Designing a minibinder for a Phaeodactylibacter XRE family regulator

Our target is an XRE family transcriptional regulator from Phaeodactylibacter, or possibly one domain of it.

Target sequence: METYPDIPSFFAEQGPEPIERFVSLNLDLSQRIYTLLQERSWSESDLARALSITEAEVSLRLGGTYDWRLREVVELEVVLGGALIMITE

The site is a mostly helical surface, with a 75-residue, three-helix minibinder modelled against it.

Starting binder: GSTVTLEELERIYNFLKSKPDKESQDLGYIIFYLFYKIYDRGIKNPELLKKAMERFREIALSTLEEIEEEEEEEQ

Folding the sequences together gives this model.
């Protein structure tokens, strides 16, 4: 499988696996949130109102770097009416 | 111009890794992995891609500004 380009030489050491997984999971979470918003015909403004935060904060949280608190994730599940996280067996 | 170059990414990465605190070092890895997801077409949703690009650029430009401020303080 050759879909992965070479890592630039200045990054000679692969970063910690938890951080790589954090970025991947964060983007997957954002994608799932967008899917649920589309199903509800909601904008980011609608989400911001439901969460009582600003649109700017919603935008920041969706960008792939936000360190979500567990209570924030479960609030999203309730507000959006869909699952976001699952504990695998 | 408005695009962060690989040379700028290298400066950002090295700067963050050189800091003594774990959060700055982790941010170096985070921004690099986010860059990789953006430019290796790892994000298929156009709206999410735009959001990730905006966040990447915000962190990168903020860090470059911090680099310039520290260089000024060392003079």
């Amino acid at each position: 499988m050759e879909t992965y380009p070479d890592i630039p030489s200045f990054f000679a050491e692969q970063g910690p696996e938890p951080i790589e997984r954090f970025v991947s999971l964060n983007l997957d979470l954002s994608q799932r949130i967008y899917t649920l918003l589309q199903e509800r015909s909601w904008s980011e403004s609608d989400l911001a109102r439901a969460l009582s935060i600003t649109e700017a904060e919603v935008s920041l949280r969706l960008g792939g770097t936000y360190d979500w608190r567990l209570r924030e994730v479960v609030e999203l599940e309730v507000v959006l009416g869909g699952a976001l996280i699952m504990i695998t067996e | 111009g408005s695009t962060v170059t690989l040379e700028e990414l290298e400066r950002i990465y090295n700067f963050l890794k050189s800091k003594p605190d774990k959060e700055s070092q982790d941010l170096g890895y985070i921004i690099f992995y986010l860059f990789y997801k953006i430019y290796d077409r790892g994000i298929k949703n156009p709206e999410l891609l735009k959001k990730a690009m905006e966040r990447f650029r915000e962190i990168a430009l903020s860090t470059l500004e911090e680099i310039e401020e520290e260089e000024e303080e060392e003079q």

The binder's first helix lies by target F10 and F11, its second runs along target I19, V23 and L27, and its third faces target Y34, E44 and the stretch from S59 to T65. All structures and effects on binding here are a model's predictions, not measurements. Each variant mutates the current lead, initially the starting binder, and is compared with it. Residues belong to the binder unless marked as the target's.

1. Do Y33→L, D40→Y, E47→K and R55→K sacrifice binding strength? Prediction: yes, a great deal of it. In helix 2, leucine lacks the hydroxyl of Y33, and the hydrogen bond to the backbone of target G15 disappears. In helix 3, K55 gives up arginine's hydrogen bond to target T65 and its contact with target L60. Y40 gains backbone hydrogen bonds to target Y4 and D6, and K47 still touches target Y34. The losses may outweigh the gains, but we cannot single out a mutation.

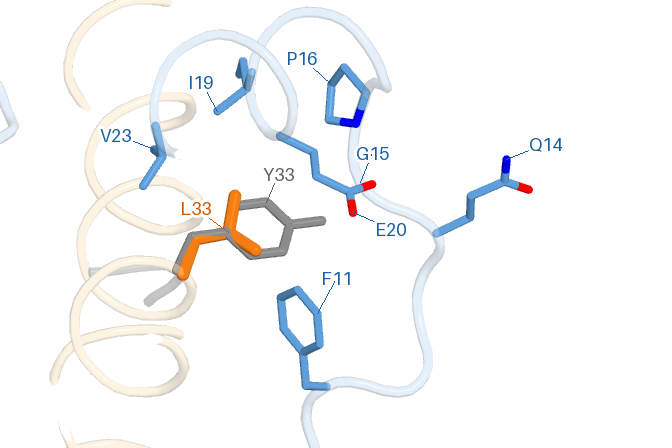
Y33→L near target G15, I19, E20 and V23, with the old side chain gray, the new one orange and target residues blue. Only one of the repeated predictions is pictured each time, with dashes for its possible hydrogen bonds; the discussion ignores those that don't recur across predictions.

2. How do E10→D, D26→G, K51→I and R55→V alter recognition of the target? Prediction: recognition worsens sharply. The shorter D10 no longer reaches target F10, and G26 has no side chain to meet target I19. The hydrocarbon side chains of I51 and V55 cannot keep the salt bridge to target E44 or the hydrogen bonds to target S59 and T65. The binder also shifts position, perhaps because several anchors go at once.

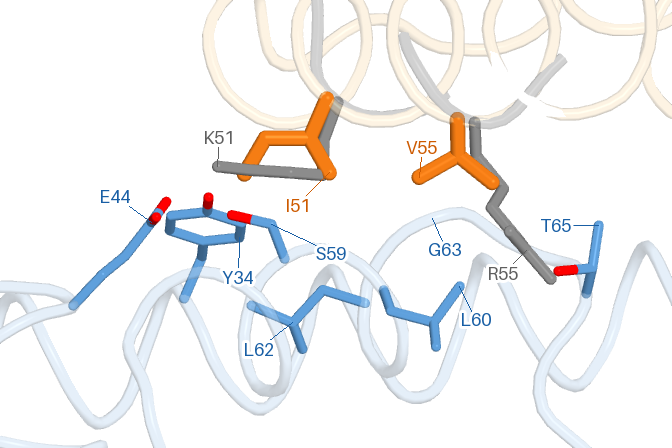
K51→I and R55→V with target E44, S59, L60 and T65.

3. Do Y13→S, D26→E, K37→Y and K51→L strengthen binding? Prediction: no, it gets much weaker. In helix 1, little S13 loses tyrosine's contact with target F10 and F11. E26 stays against target I19, and Y37 adds target V23. L51 touches target Y34 but forfeits the bonds to target E44 and S59. Removing that positive charge is again a suspect, though only one of several.

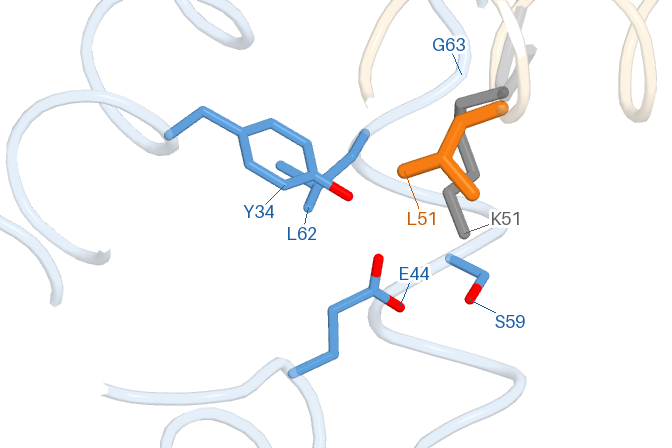
K51→L among target Y34, E44, S59 and L62.

4. Can you tell whether E10→Q, Y13→F, Y29→E and I31→L affect binding? Prediction: they seem to, and binding improves. Yet Q10 and F13 lose steady contact with target F10, E29 keeps only target I19 of tyrosine's partners, and position 31 stays off the interface. Even the hydrogen bond from Y33 to target G15 goes. These contacts do not explain the gain. All four mutations carry forward into the current lead.

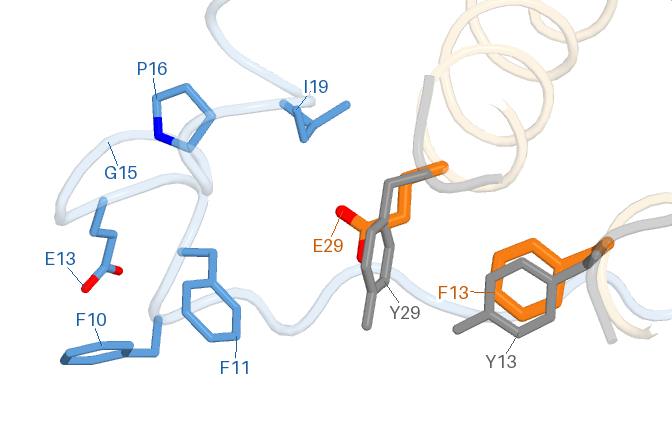
Y29→E and Y13→F near target F10, F11, P16 and I19.

5. With E47→L, is binding tightened or loosened? Prediction: seemingly neither. Glutamate and leucine both rest against target Y34 from helix 3. That contact presumably needs only the carbon portion of a side chain, so the charge matters little. The lead keeps E47.

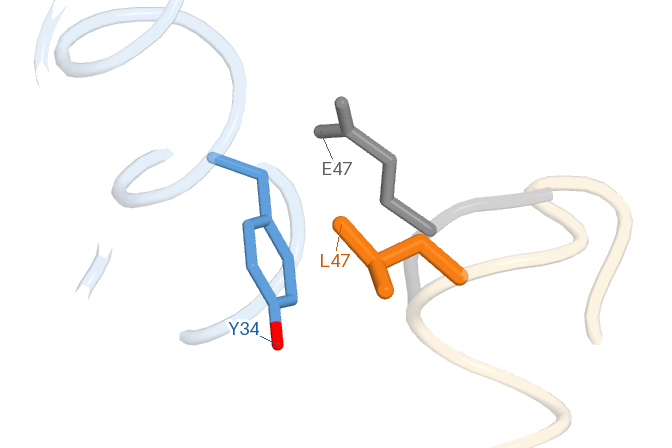
E47→L beside target Y34.

6. What is the verdict on Y36→L? Prediction: neutral. The helix 2 tyrosine touches target Y4, whereas leucine finds no steady partner. Meanwhile F13 and F32 pick up target F11, and F32 also meets target I7. Either those contacts compensate or the ring contributes little. Y36 stays.

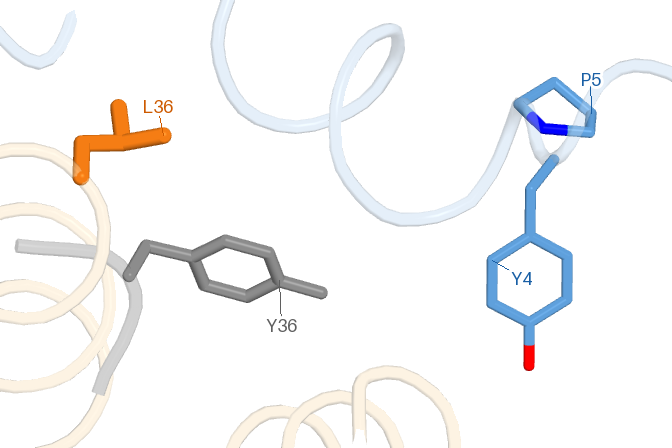
Y36→L near target Y4 and P5.

7. Does K51→R sacrifice binding strength? Prediction: no, strength improves. Arginine keeps lysine's salt bridge to target E44 and hydrogen bond to target S59, while letting go of target L62. Elsewhere, F32 gains target F11. Since the polar partners are unchanged, a reasonable inference is that arginine's longer reach and broad guanidinium group serve them with better geometry. R51 joins the current lead.

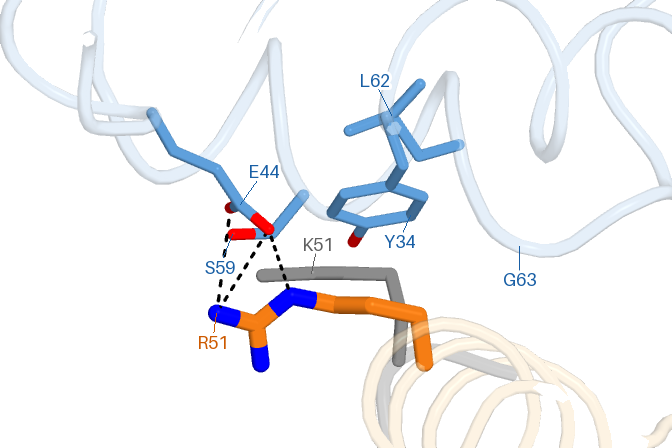
K51→R with target E44, S59 and L62.

8. How do F32→V, K37→H, R51→Y and R55→I change the way the binder recognises the target? Prediction: recognition becomes far poorer. V32 trades target I7 for target F10, and H37 loses target S24. Y51 can hydrogen-bond to target E44, but it offers no opposite charge and drops the bond to target S59. I55 retains only target L60, leaving target G63 and T65. Losing both arginines is a plausible cause, although neither is tested alone here.

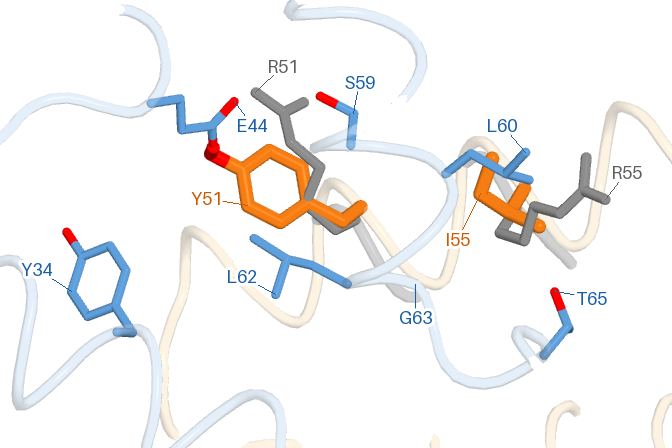
R51→Y and R55→I with target E44, S59, L60 and T65.

9. Do E29→D, L34→F, E47→P and R51→K strengthen binding? Prediction: no, it weakens greatly. D29, P47 and K51 keep their main target partners, and the larger F34 reaches beyond target L27 to target G64 and T65. However, I30 loses target T65, and the loop residue N45 loses its hydrogen bond to target Q31. Besides undoing the arginine gain, this variant may crowd the interface with phenylalanine or disturb helix 3 with proline.

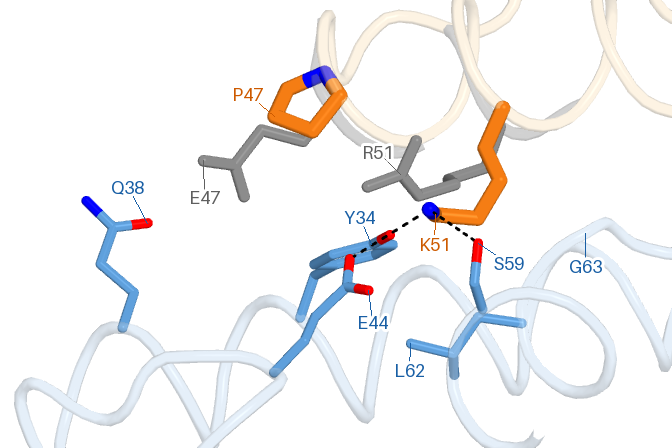
R51→K and E47→P near target Y34, E44 and S59.

10. Would you say L48→V affects binding? Prediction: it doesn't appear to. From helix 3, L48 nestles among target L27, S30, Q31 and Y34, and valine reaches all but target L27. A smaller nonpolar residue seems adequate here. Notice that the hydrogen bond from N45 to target Q31 also vanishes, so its loss need not be costly. The lead keeps L48.

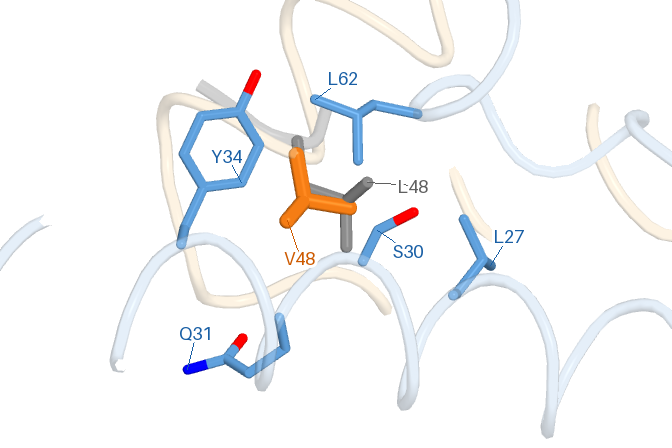
L48→V among target L27, S30, Q31 and Y34.

11. Does A52→I tighten or loosen binding? Prediction: it loosens it greatly, by the look of it. Alanine in helix 3 only grazes target L27 and G63, while isoleucine presses against both. But I30 loses target T65, I43 loses target L27, and N45 loses its bond to target Q31. The likely reading is that the space is too small for isoleucine, which gains its own contacts by displacing others.

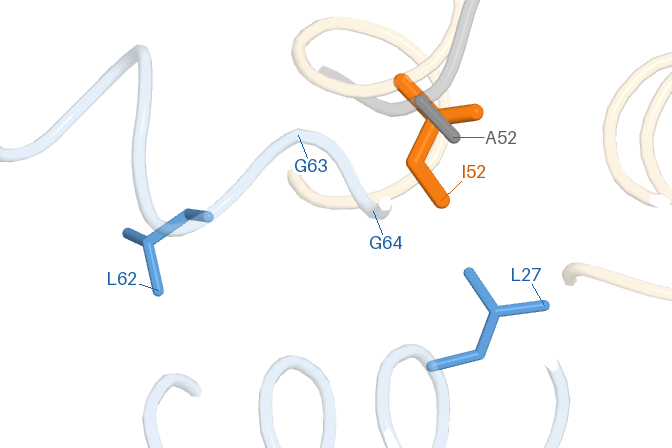
A52→I beside target L27 and G63.

12. And the verdict on D26→T? Prediction: detrimental. Aspartate in helix 2 lies against target I19, which threonine scarcely reaches. Threonine's branch close to the backbone may fit less well, or the missing charge may matter. So small a change in contact leaves the reason uncertain.

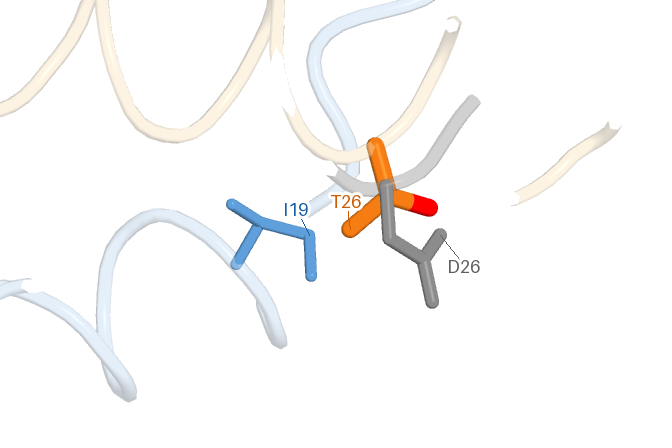
D26→T next to target I19.

13. Is binding strength sacrificed with N14→Q, E29→Q, Y36→F and A52→I? Prediction: yes, heavily. Q29 removes a negative charge near target E17 and hydrogen-bonds to the backbone of target Q14, both attractive on paper. The new glutamine at binder position 14 merely brushes target Y4 and P5, and F36 loses target I7. I52 again meets target L27 and G63 as I30 and N45 lose contacts. Given variant 11, that mutation could account for the drop.

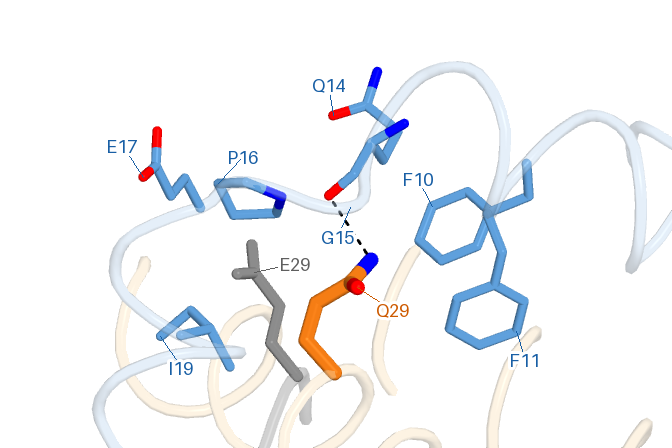
E29→Q near target Q14, P16, E17 and I19.

14. With R51 now in place, how does E47→L alter recognition? Prediction: it is essentially unchanged. Leucine again takes over glutamate's contact with target Y34. The agreement with variant 5 suggests that this position has no particular need of an acid. E47 remains.

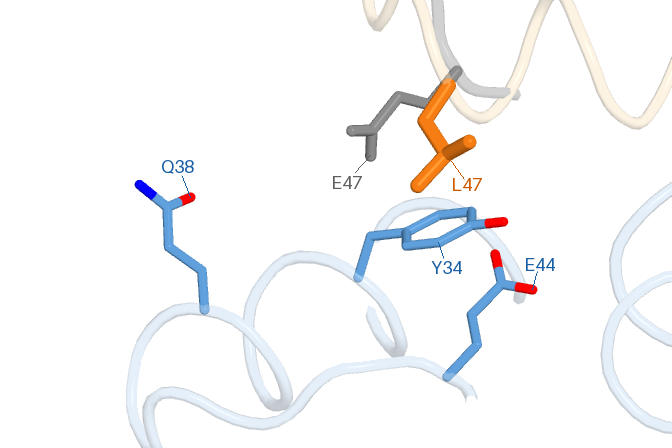
E47→L near target Y34, Q38 and E44.

15. Does E74→N strengthen binding? Prediction: no, it stays about the same. This position, at the far end of helix 3, has no steady contact with the target as either residue. F32 slips from target F11, apparently at little cost. The lead is unchanged.

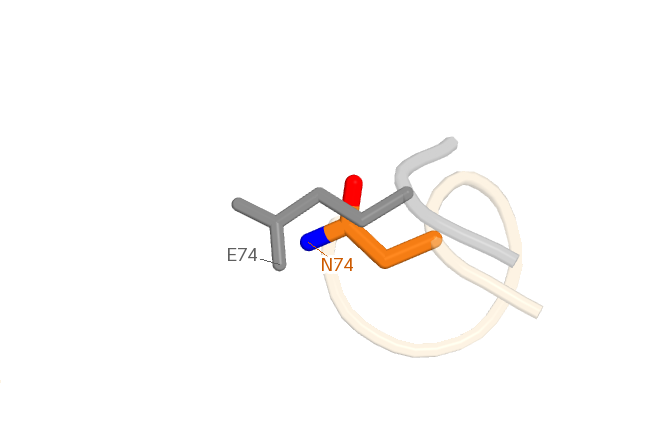
E74→N, with no target residue close enough to draw.

16. Can you tell whether L9→V, Y33→H, E47→D and L48→Y affect binding? Prediction: they seem to, and it weakens severely. The smaller V9 and H33 lose target I7 and I19, respectively. D47 exchanges target Y34 for a hydrogen bond to target Q38. Y48 keeps leucine's neighbours and bonds to the backbone of target L62, yet R55 and I59 no longer rest on target T65. The bulky ring might be prying helix 3 away, though the other mutations could share the blame.

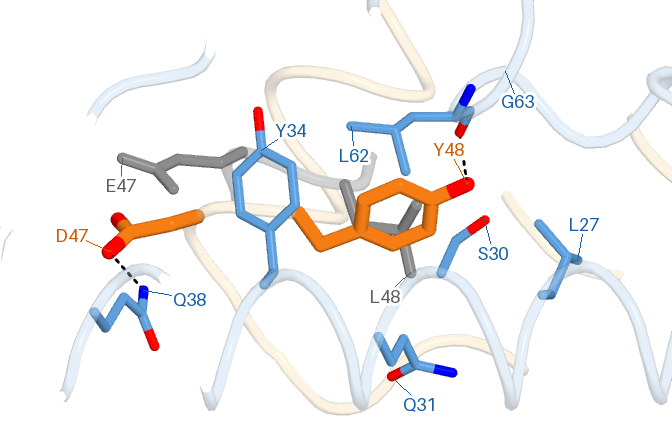
L48→Y and E47→D with target Q31, Y34, Q38 and L62.

17. With D26→E, Y33→W, E47→N and L48→M, is binding tightened or loosened? Prediction: much loosened, it appears. E26, N47 and M48 preserve their target partners. W33 stays on target I19, E20 and V23 but loses target F11, while N45 parts from target Q31 and I59 from target T65. Tryptophan may be too large for the tyrosine site, but these modest changes do not clearly explain so big a fall.

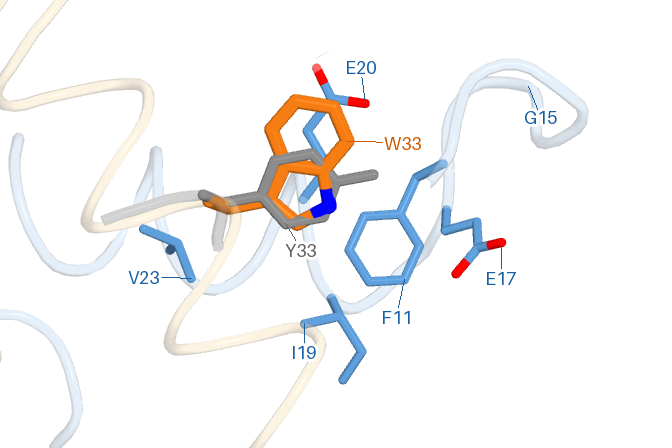
Y33→W among target F11, I19, E20 and V23.

18. What is the verdict on Y36→L in the lead carrying R51? Prediction: neutral. Here tyrosine touches target I7, and leucine again has no steady contact. F13 also loses target F10. With no compensating contacts this time, the ring at position 36 looks dispensable. The lead retains it.

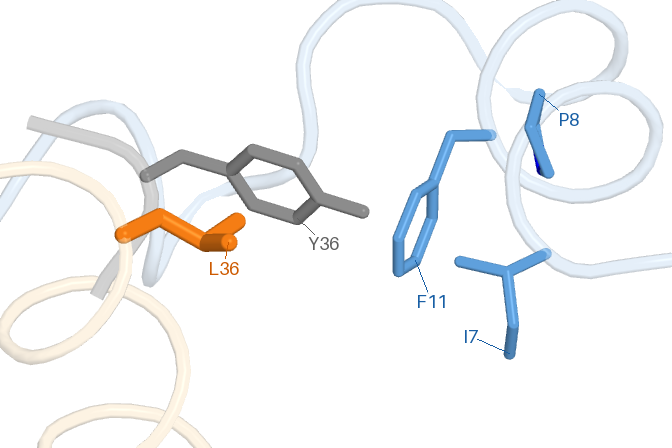
Y36→L near target I7, P8 and F11.

19. Does L48→R sacrifice binding strength? Prediction: yes, a large share of it. Arginine hydrogen-bonds to target Q31 and the backbone of target L27, but gives up leucine's snug contact with target L27 and S30. N45 loses target Q31 altogether. Since valine is tolerated, the trouble is probably a long, charged side chain in a spot suited to a compact nonpolar one. Extra hydrogen bonds need not repay the cost of burying a charge.

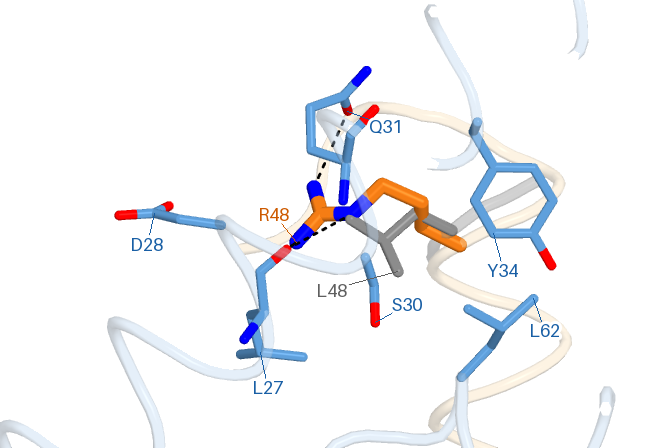
L48→R among target L27, S30, Q31 and Y34.

The best design overall is variant 7, carrying E10→Q, Y13→F, Y29→E, I31→L and K51→R. It is predicted to bind better than the starting binder, and its interface is modelled with confidence.

Final binder: GSTVTLEELQRIFNFLKSKPDKESQDLGEILFYLFYKIYDRGIKNPELLKRAMERFREIALSTLEEIEEEEEEEQ

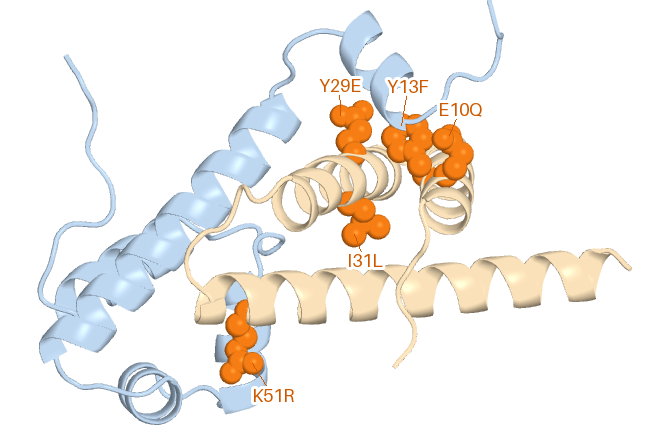
The final complex, with the target pale blue, the binder pale orange and side chains that differ from the start shown as orange spheres.

So what does this target want? The predictions favor a positive residue at binder position 51, arginine over lysine, facing target E44 and S59. They favor a compact nonpolar residue, leucine or valine, at 48 against target S30, Q31 and Y34. At 52, beside target L27 and G63, they prefer small alanine, and at 26, beside target I19, aspartate over threonine.

Helix 2 supplies a broad, largely nonpolar face: I30 and Y33 cover target I19 and V23, F32 meets target I7 and F11, and L34 and K37 lie on target L27. In helix 3, R55 hydrogen-bonds to target T65. Keeping Y33 and R55 looks prudent, although they are replaced only alongside other mutations. Likewise, Q10, F13, E29 and L31 are favored only as a group. Positions 36, 47 and 74 tolerate the single substitutions tried.

The predictions argue against added bulk at 52, arginine at 48 and, less directly, removing the charge at 51. Above all, they favor side chains that fit without displacing their neighbours over those that merely add contacts.